The target is a HicB family antitoxin from a type II toxin-antitoxin system of Cytophagales.

Target sequence: MKQATYRVLLRKEPEGVYTAIVPSIPGCVTWGETIEEAIAMAREAAEGCLEVYAEKGIPIDDDSETFEYSINLPVAPLTDQAA

Starting nanobody, numbered sequentially along the chain: EVQLQASGGGLVQAGGSLRLSCAASGRTFRIYLSAWFRQAPGKEREFVTAINSETGITSYTDSVKGRFTISRDNAKNTVYLEMNSLKPEDTAVYYCATSQIFMTEFMESRALYQYWGQGTQVTVSS

In silico complex, binder last:
Amino acid sequence: MKQATYRVLLRKEPEGVYTAIVPSIPGCVTWGETIEEAIAMAREAAEGCLEVYAEKGIPIDDDSETFEYSINLPVAPLTDQAA
Amino acid sequence: EVQLQASGGGLVQAGGSLRLSCAASGRTFRIYLSAWFRQAPGKEREFVTAINSETGITSYTDSVKGRFTISRDNAKNTVYLEMNSLKPEDTAVYYCATSQIFMTEFMESRALYQYWGQGTQVTVSS
């Protein structure tokens, strides 16, 4: 069985938990109470989702050819939120 | 983690009804999928029904459509299975299962479910 690489994106939620998304695996979204837990839950979720897609014969590419950049943009403040 | 407690099983005559409950405790912030599976003696555990708590989308195995209804009370973290028109073929241990994985397709796949209850026995006499 070959190793595959998948990115995990984390977002801190207002409720104090972290949403974890595995962008290259459709529907693979979960959460954890800490960054470490969210990563662990994402691994478990990815393993389950990949098993389902394999059972269904649906190919899923990993992130070995994925390139990622961040850009900074000026944005206008939302006037309705300032009193 | 998540602990699941299934209840409501019992002995019933064919044509009867039962309502199963599965209460979740522990890490229950968001449970996206809830499902019922069943296992008859000498058989593999099989999918019965599932619900996605965010979308309300449900899935049913063909043999129970029109007879079984899944529902969820999100405030109580409890999923229900209302079983009507029961047949001897429905005799099995019924297991509830949940997942923090967000999915609206392939909900019948066991690989999606992270947490499992101990099961409750349903026996339907002919």
């Amino acid at each position: 069985m070959k190793q595959a690489t998948y990115r995990v994106l984390l977002r801190k939620e207002p409720e104090g938990v972290y949403t974890a998304i595995v962008p290259s695996i459709p529907g693979c979204v979960t959460w954890g109470e800490t960054i470490e837990e969210a990563i662990a839950m994402a691994r478990e979720a990815a393993e389950g989702c990949l098993e389902v897609y394999a059972e269904k014969g649906i190919p899923i590419d990993d992130d070995s050819e994925t390139f990622e950049y961040s850009i900074n943009l000026p944005v206008a403040p939302l006037t309705d939120q300032a009193a | 983690e998540v602990q699941l407690q299934a209840s409501g099983g019992g002995l019933v005559q064919a044509g009867g009804s039962l309502r199963l409950s599965c209460a979740a405790s522990g890490r229950t912030f968001r449970i996206y999928l809830s499902a019922w599976f069943r296992q008859a003696p000498g058989k593999e555990r099989e999918f019965v029904t599932a619900i996605n708590s965010e979308t309300g989308i449900t899935s049913y195995t063909d043999s129970v459509k029109g007879r079984f209804t899944i529902s969820r009370d999100n405030a109580k973290n409890t999923v229900y299975l209302e079983m009507n028109s029961l047949k001897p073929e429905d005799t099995a241990v019924y297991y509830c299962a949940t997942s923090q994985i967000f999915m609206t397709e392939f909900m019948e796949s066991r690989a999606l479910y992270q947490y499992w209850g101990q099961g409750t026995q349903v026996t339907v006499s002919s």

Every structure and effect described here comes from computational prediction, not from measurement.

## Binder position 112

How does the CDR3 swap L112G change affinity for the target? It is predicted to lower it sharply. In the starting design, Leu112 rests against Val52 on a target helix, but with glycine the binder cannot be placed reliably. Losing the side chain probably removes hydrophobic support and loosens the loop. The starting design remains the incumbent, the best so far against which each candidate is compared.

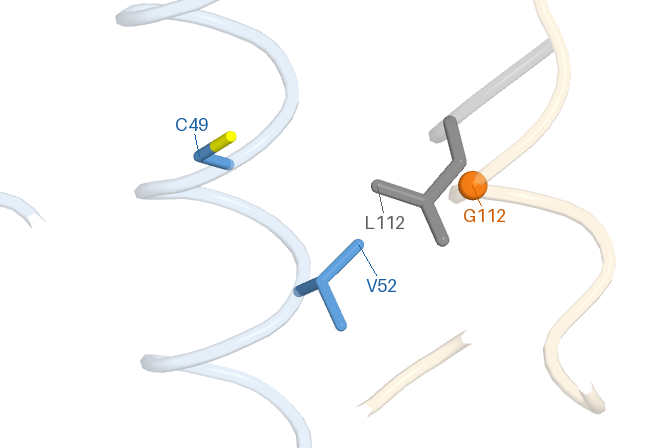
L112G near target Cys49 and Val52, with the old side chain gray, the new one orange and the target's residues blue. Dashes in these pictures mark polar contacts in a single prediction; the text follows the consensus of the predictions, so the two can differ.

## Binder position 101

Would you rate I101V as positive, negative or null for affinity? Negative, by the prediction. Ile101 in CDR3 lies against the target's helical Ala45, and the valine candidate has no dependable modelled position. Valine is similarly branched and hydrophobic but one carbon shorter, so reach may matter here. The incumbent stays.

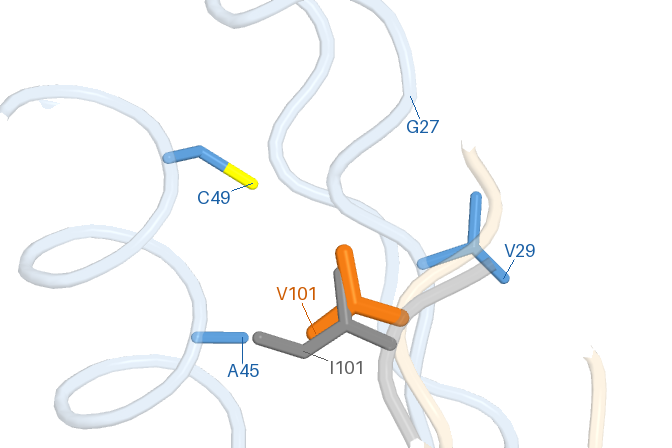
I101V beside target Val29, Ala45 and Cys49.

## Binder positions 109 and 112

If you tried S109K with L112F, what would you anticipate for binding? A predicted decline. Both original CDR3 residues touch target Val52, and the new arrangement is too uncertain to read. Lysine could bring positive charge near target Lys56, and phenylalanine could crowd the helix, but their effects cannot be separated. Neither swap is kept.

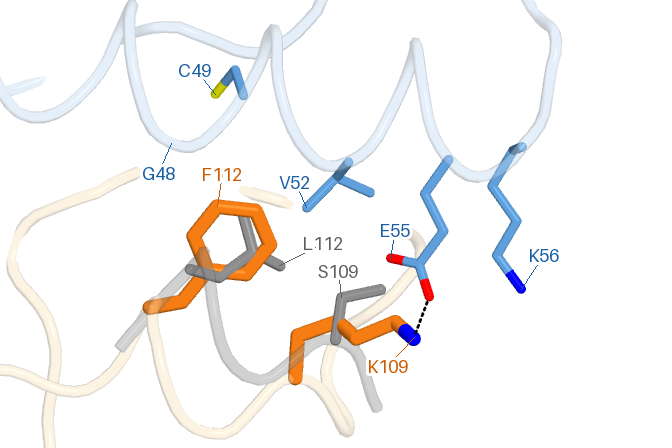
S109K and L112F with target Gly48, Val52, Glu55 and Lys56.

## Binder position 108

What does E108L do to affinity? It is expected to reduce it. Glu108 in CDR3 forms a salt bridge with target Lys56, a charge pairing that leucine cannot make. The candidate lacks a trustworthy binding mode, so the lost bridge is a plausible cause rather than a demonstrated one. Glutamate stays.

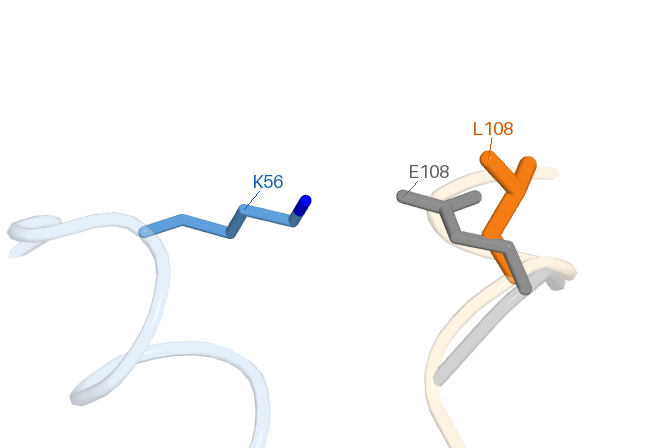
E108L next to target Lys56.

## Binder position 29

Is F29I positive, negative or null for affinity? Null, or close to it, in the prediction. Phe29 in CDR1 spreads over target Glu15, Val17 and Trp31, whereas isoleucine reaches only Trp31. Meanwhile, binder Arg30 gains a salt bridge to target Glu15 and a hydrogen bond to target Thr19, which may offset the smaller footprint. With no clear gain, the incumbent keeps Phe29.

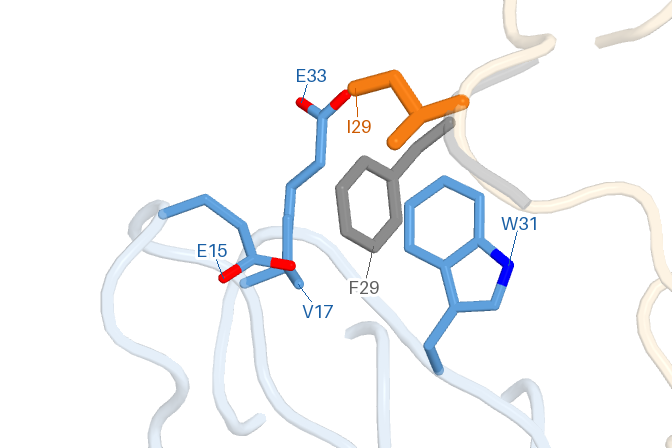
F29I among target Glu15, Val17 and Trp31.

## Binder position 115

What would you expect of binding after Y115M? The computed outcome is a decline. Tyr115, at the end of CDR3, only grazes target Met41, yet methionine leaves the docking uncertain. So faint a contact does not explain the loss, though the ring might help support the loop itself. The swap is dropped.

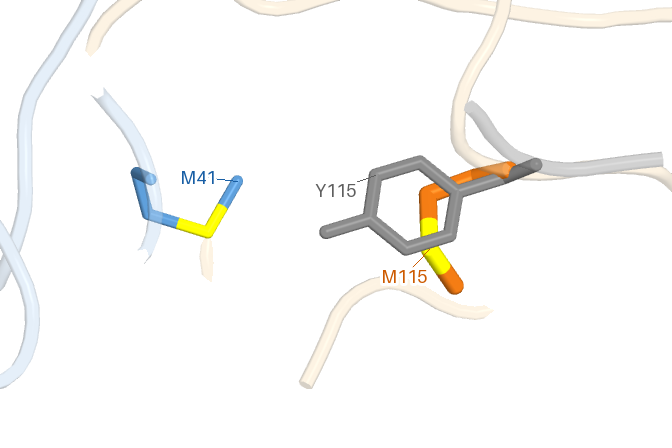
Y115M near target Met41.

## Binder positions 103 and 109

How do M103I and S109N together change affinity? They are predicted to lower it greatly. In the incumbent's CDR3, Met103 sits against target Gly27 and Ser109 against target Val52, while the candidate yields no credible arrangement. Branched isoleucine may fit poorly where flexible methionine lies, or asparagine may be awkward beside valine. Either could be responsible, and neither is retained.

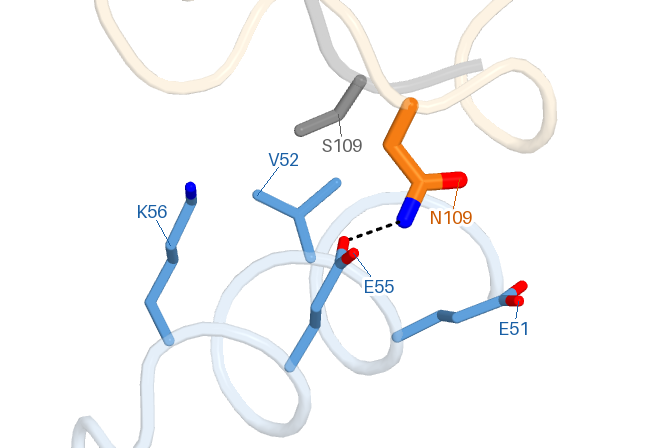
S109N with target Glu51, Val52, Glu55 and Lys56.

## Binder positions 100 and 109

How would you rate Q100H with S109G for affinity? Positive, according to the prediction. Gln100 in CDR3 hydrogen-bonds to Thr30 and the Trp31 backbone on a target strand, and also leans on Trp31. Histidine keeps the backbone-mediated bond to Thr30 and gives up the other bond to that residue. It bonds to Trp31 and lies against both Trp31 and Met41, a setting that plausibly suits a flat, polar ring. Gly109 only brushes target Val52, where serine sat more snugly.

In the binder's CDR1, Arg27 and Phe29 gain backbone-mediated bonds with target Trp31, and Arg30 pairs with target Glu15. The credit cannot be divided between the swaps, and both enter the new incumbent.

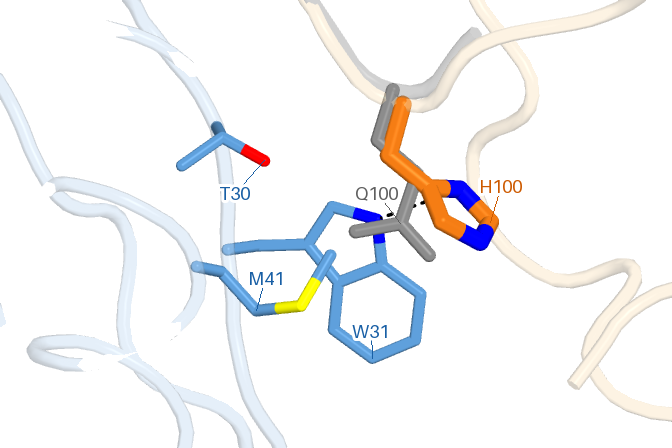
Q100H beside target Thr30, Trp31 and Met41.

## Binder position 102

If you tried F102L, what outcome for binding would you anticipate? A predicted improvement. Both residues make a backbone-to-backbone hydrogen bond with target Val29 and nestle against it. The differences appear in CDR1, where binder Tyr32 now meets target Val29 and Thr30, and binder Arg27 gains a salt bridge to target Glu33. The recent bonds from Arg27 and Phe29 to target Trp31 disappear. Leucine may leave Tyr32 more room while keeping the site hydrophobic. This candidate becomes the incumbent.

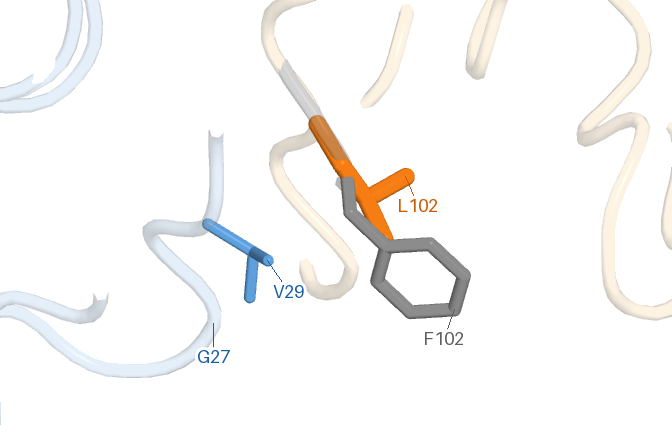
F102L with target Gly27 and Val29.

## Binder positions 101 and 106

How does affinity respond to I101N with F106M? It is predicted to fall steeply. Ile101 covers Met41, Glu44 and Ala45 on a target helix, but asparagine retains only Ala45 while bonding to target Thr30. Phe106, also in CDR3, spans target Val52, Tyr53, Lys56 and Ile58, and methionine misses Ile58. Binder Glu105 also leaves target Tyr53, while binder Gln114 bonds to target Glu44. The new hydrogen bonds apparently cannot repay the lost nonpolar contact, although neither swap can be blamed alone. The incumbent holds.

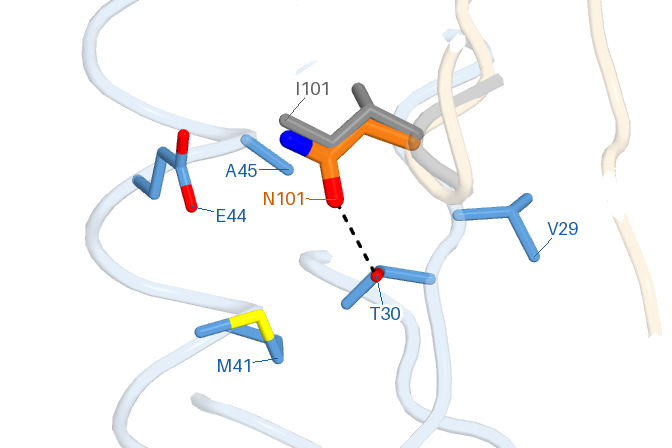
I101N among target Thr30, Met41, Glu44 and Ala45.

## Binder position 32

Does Y32M count as positive, negative or null for affinity? It is computed to be positive. Methionine in CDR1 covers the same target residues as tyrosine, namely Val29, Thr30 and Trp31, and binder Arg30 loses its salt bridge to target Glu15. These contacts do not account for the gain, though a flexible nonpolar chain may follow the strand's surface more closely than a rigid ring. Met32 is carried into the new incumbent.

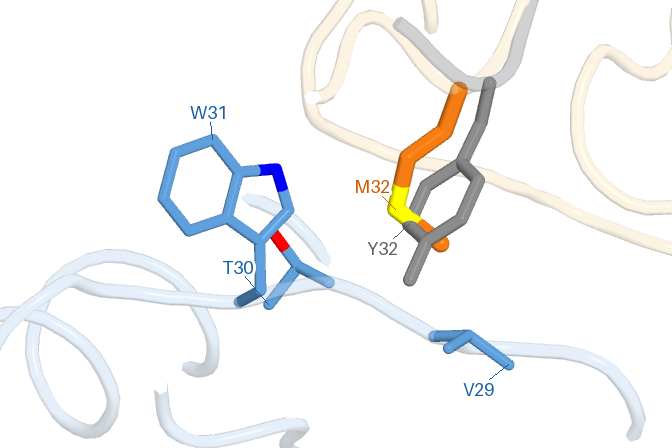
Y32M against target Val29, Thr30 and Trp31.

## Binder position 27

What would you anticipate for binding with R27Q? A large predicted decline. Arg27 in CDR1 lies along target Trp31 and forms a salt bridge with target Glu37. Shorter, uncharged glutamine makes no lasting contact, and binder Met32 slips off target Val29. Arginine's length and charge seem to anchor this loop, and it stays.

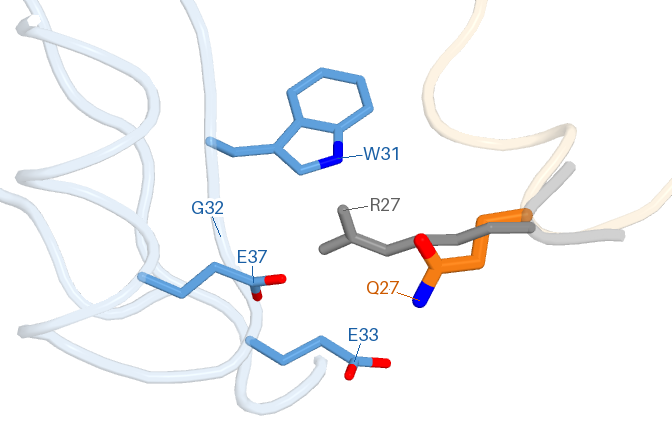
R27Q near target Trp31, Glu33 and Glu37.

## Binder position 101 in the updated design

How does I101V change affinity in the present incumbent? It is predicted to lower it markedly. Isoleucine reaches target Met41, Glu44 and Ala45, but valine touches only Ala45, and binder Met32 loses target Val29. Together with the earlier valine and asparagine candidates, this suggests that the site needs isoleucine's full nonpolar length. Ile101 is retained.

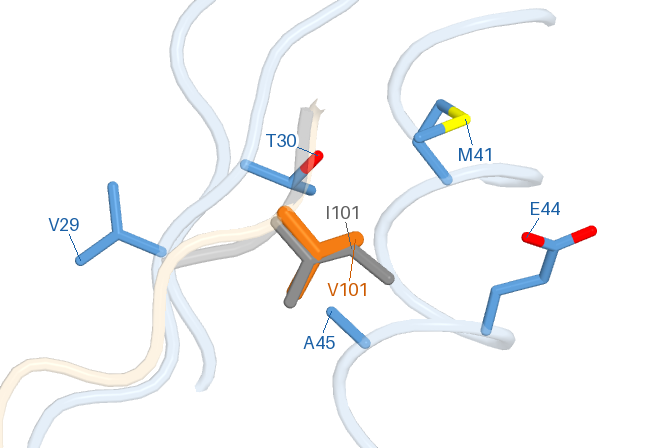
I101V with target Val29, Met41, Glu44 and Ala45.

## Binder positions 102 and 104

Would you call L102R with T104N positive, negative or null for affinity? Strongly negative, as modelled. These CDR3 positions keep their backbone hydrogen bonds, 102 with target Val29 and 104 with target Gly27, and each new residue also presses against its partner. Binder Glu105, however, loses target Pro26. The contacts say little about so large a drop. A charge beside nonpolar Val29 may be costly, but the pair does not isolate that effect. The incumbent is unchanged.

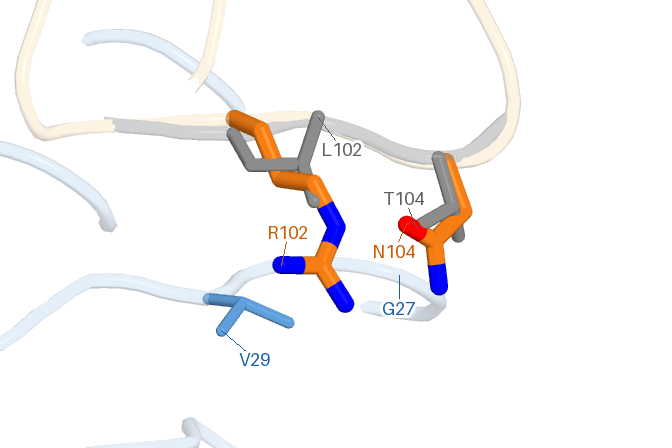
L102R and T104N alongside target Gly27 and Val29.

## Binder positions 111 and 112

If you combined A111G and L112P, what would you expect for binding? A severe decline is predicted. Ala111 fits against target Gly48 and Glu51, and Leu112 against target Cys49 and Val52. The candidate has no reliable placement. Both swaps remove material facing the helix, and glycine next to proline could reshape CDR3. The result agrees with the earlier losses on replacing Leu112, though Gly111 may contribute. Both are discarded.

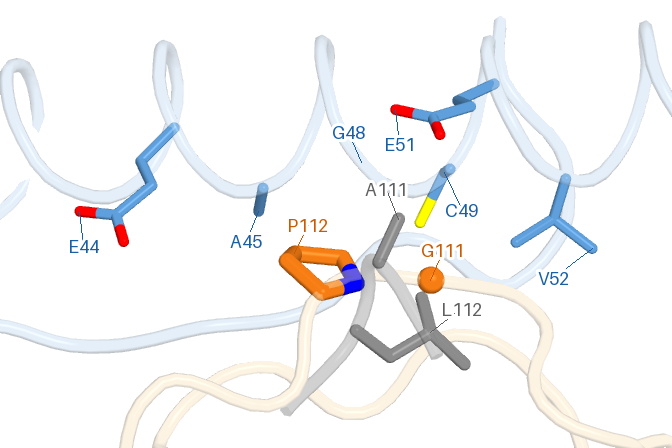
A111G and L112P, laid onto the earlier design's pose, with target Gly48, Cys49, Glu51 and Val52.

## Binder positions 30 and 109

What do R30Y and G109S do to affinity? They are expected to reduce it substantially. Arg30 in CDR1 hydrogen-bonds to target Thr19 and, through a backbone link, to Trp31, on which it also rests. Tyrosine trades those bonds for ones to target Glu37 and the Glu33 backbone, and touches Trp31, Gly32, Glu37 and Met41. The restored Ser109 sits closer to target Val52 than glycine and bonds to target Glu55.

The binder shifts, however. Its Phe29 and His100 pick up contacts, but Arg27 comes off target Trp31, Phe29 off Val17 and Met32 off Val29. The new contacts may come at the price of a poorer overall fit, with neither swap singled out. The incumbent stands.

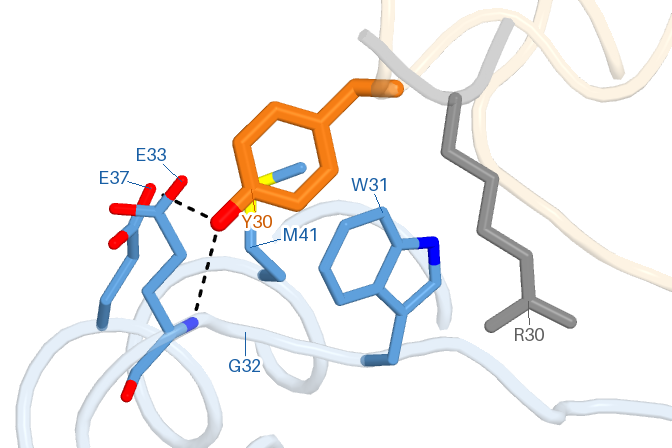
R30Y, with the old binder laid onto the new pose, near target Trp31, Glu33, Glu37 and Met41.

## Binder position 102 on its own

How would you rate L102N for affinity? Heavily negative, by the prediction. Asparagine preserves the backbone bond to target Val29, and binder Arg27, Phe29 and His100 gain hydrogen bonds with target Trp31. Yet binder Met32 loses its hold on target Val29, Thr30 and Trp31. Considering phenylalanine, leucine and arginine too, position 102 appears to favor a medium-sized nonpolar side chain that lets residue 32 settle on the strand. Leu102 stays.

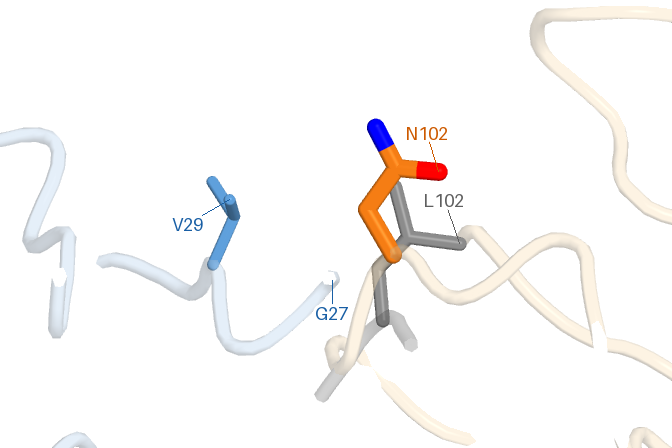
L102N beside target Gly27 and Val29.

## What does this target want from a binder?

The best design carries Y32M, Q100H, F102L and S109G. It is predicted to bind far better than the starting nanobody, with a confidently modelled interface.

Its sequence is: EVQLQASGGGLVQAGGSLRLSCAASGRTFRIMLSAWFRQAPGKEREFVTAINSETGITSYTDSVKGRFTISRDNAKNTVYLEMNSLKPEDTAVYYCATSHILMTEFMEGRALYQYWGQGTQVTVSS

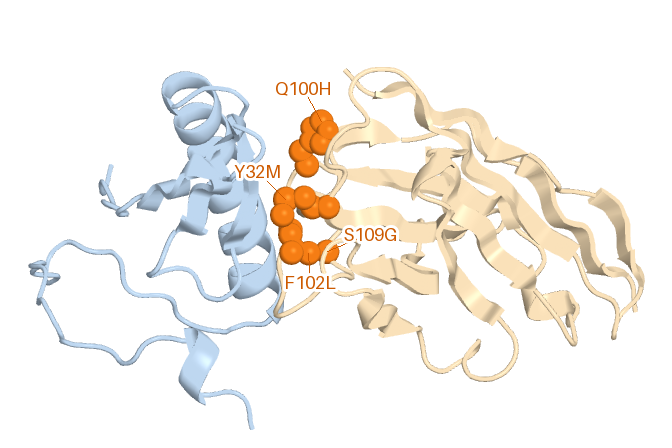
The whole final complex, with the target pale blue, the binder pale orange and the side chains that differ from the start as orange spheres.

Along the target's Gly27 to Trp31 stretch, the predictions favor backbone hydrogen bonding from binder positions 100, 102 and 104, with nonpolar Leu102 and Met32 alongside. His100 and Gly109 are favored as a pair. In CDR1, long, positive Arg27 serves target Glu37, and Arg30 is worth keeping, though it is only tested alongside another swap. Position 29 accepts either phenylalanine or isoleucine against target Trp31.

On the target's helices, the predictions favor Ile101 over Met41 and Ala45, Leu112 against Cys49 and Val52, and acidic Glu108 opposite Lys56. Tyr115 is also preferred to methionine, despite its faint contact. Met103, Phe106 and Ala111 complete the hydrophobic surface, though the evidence for them comes only from paired swaps.

The predictions argue against shortening the side chains at 101 and 112, making 102 polar, or removing the charges at 27 and 108. Extra hydrogen bonds do not rescue candidates that give up close nonpolar contact with this target.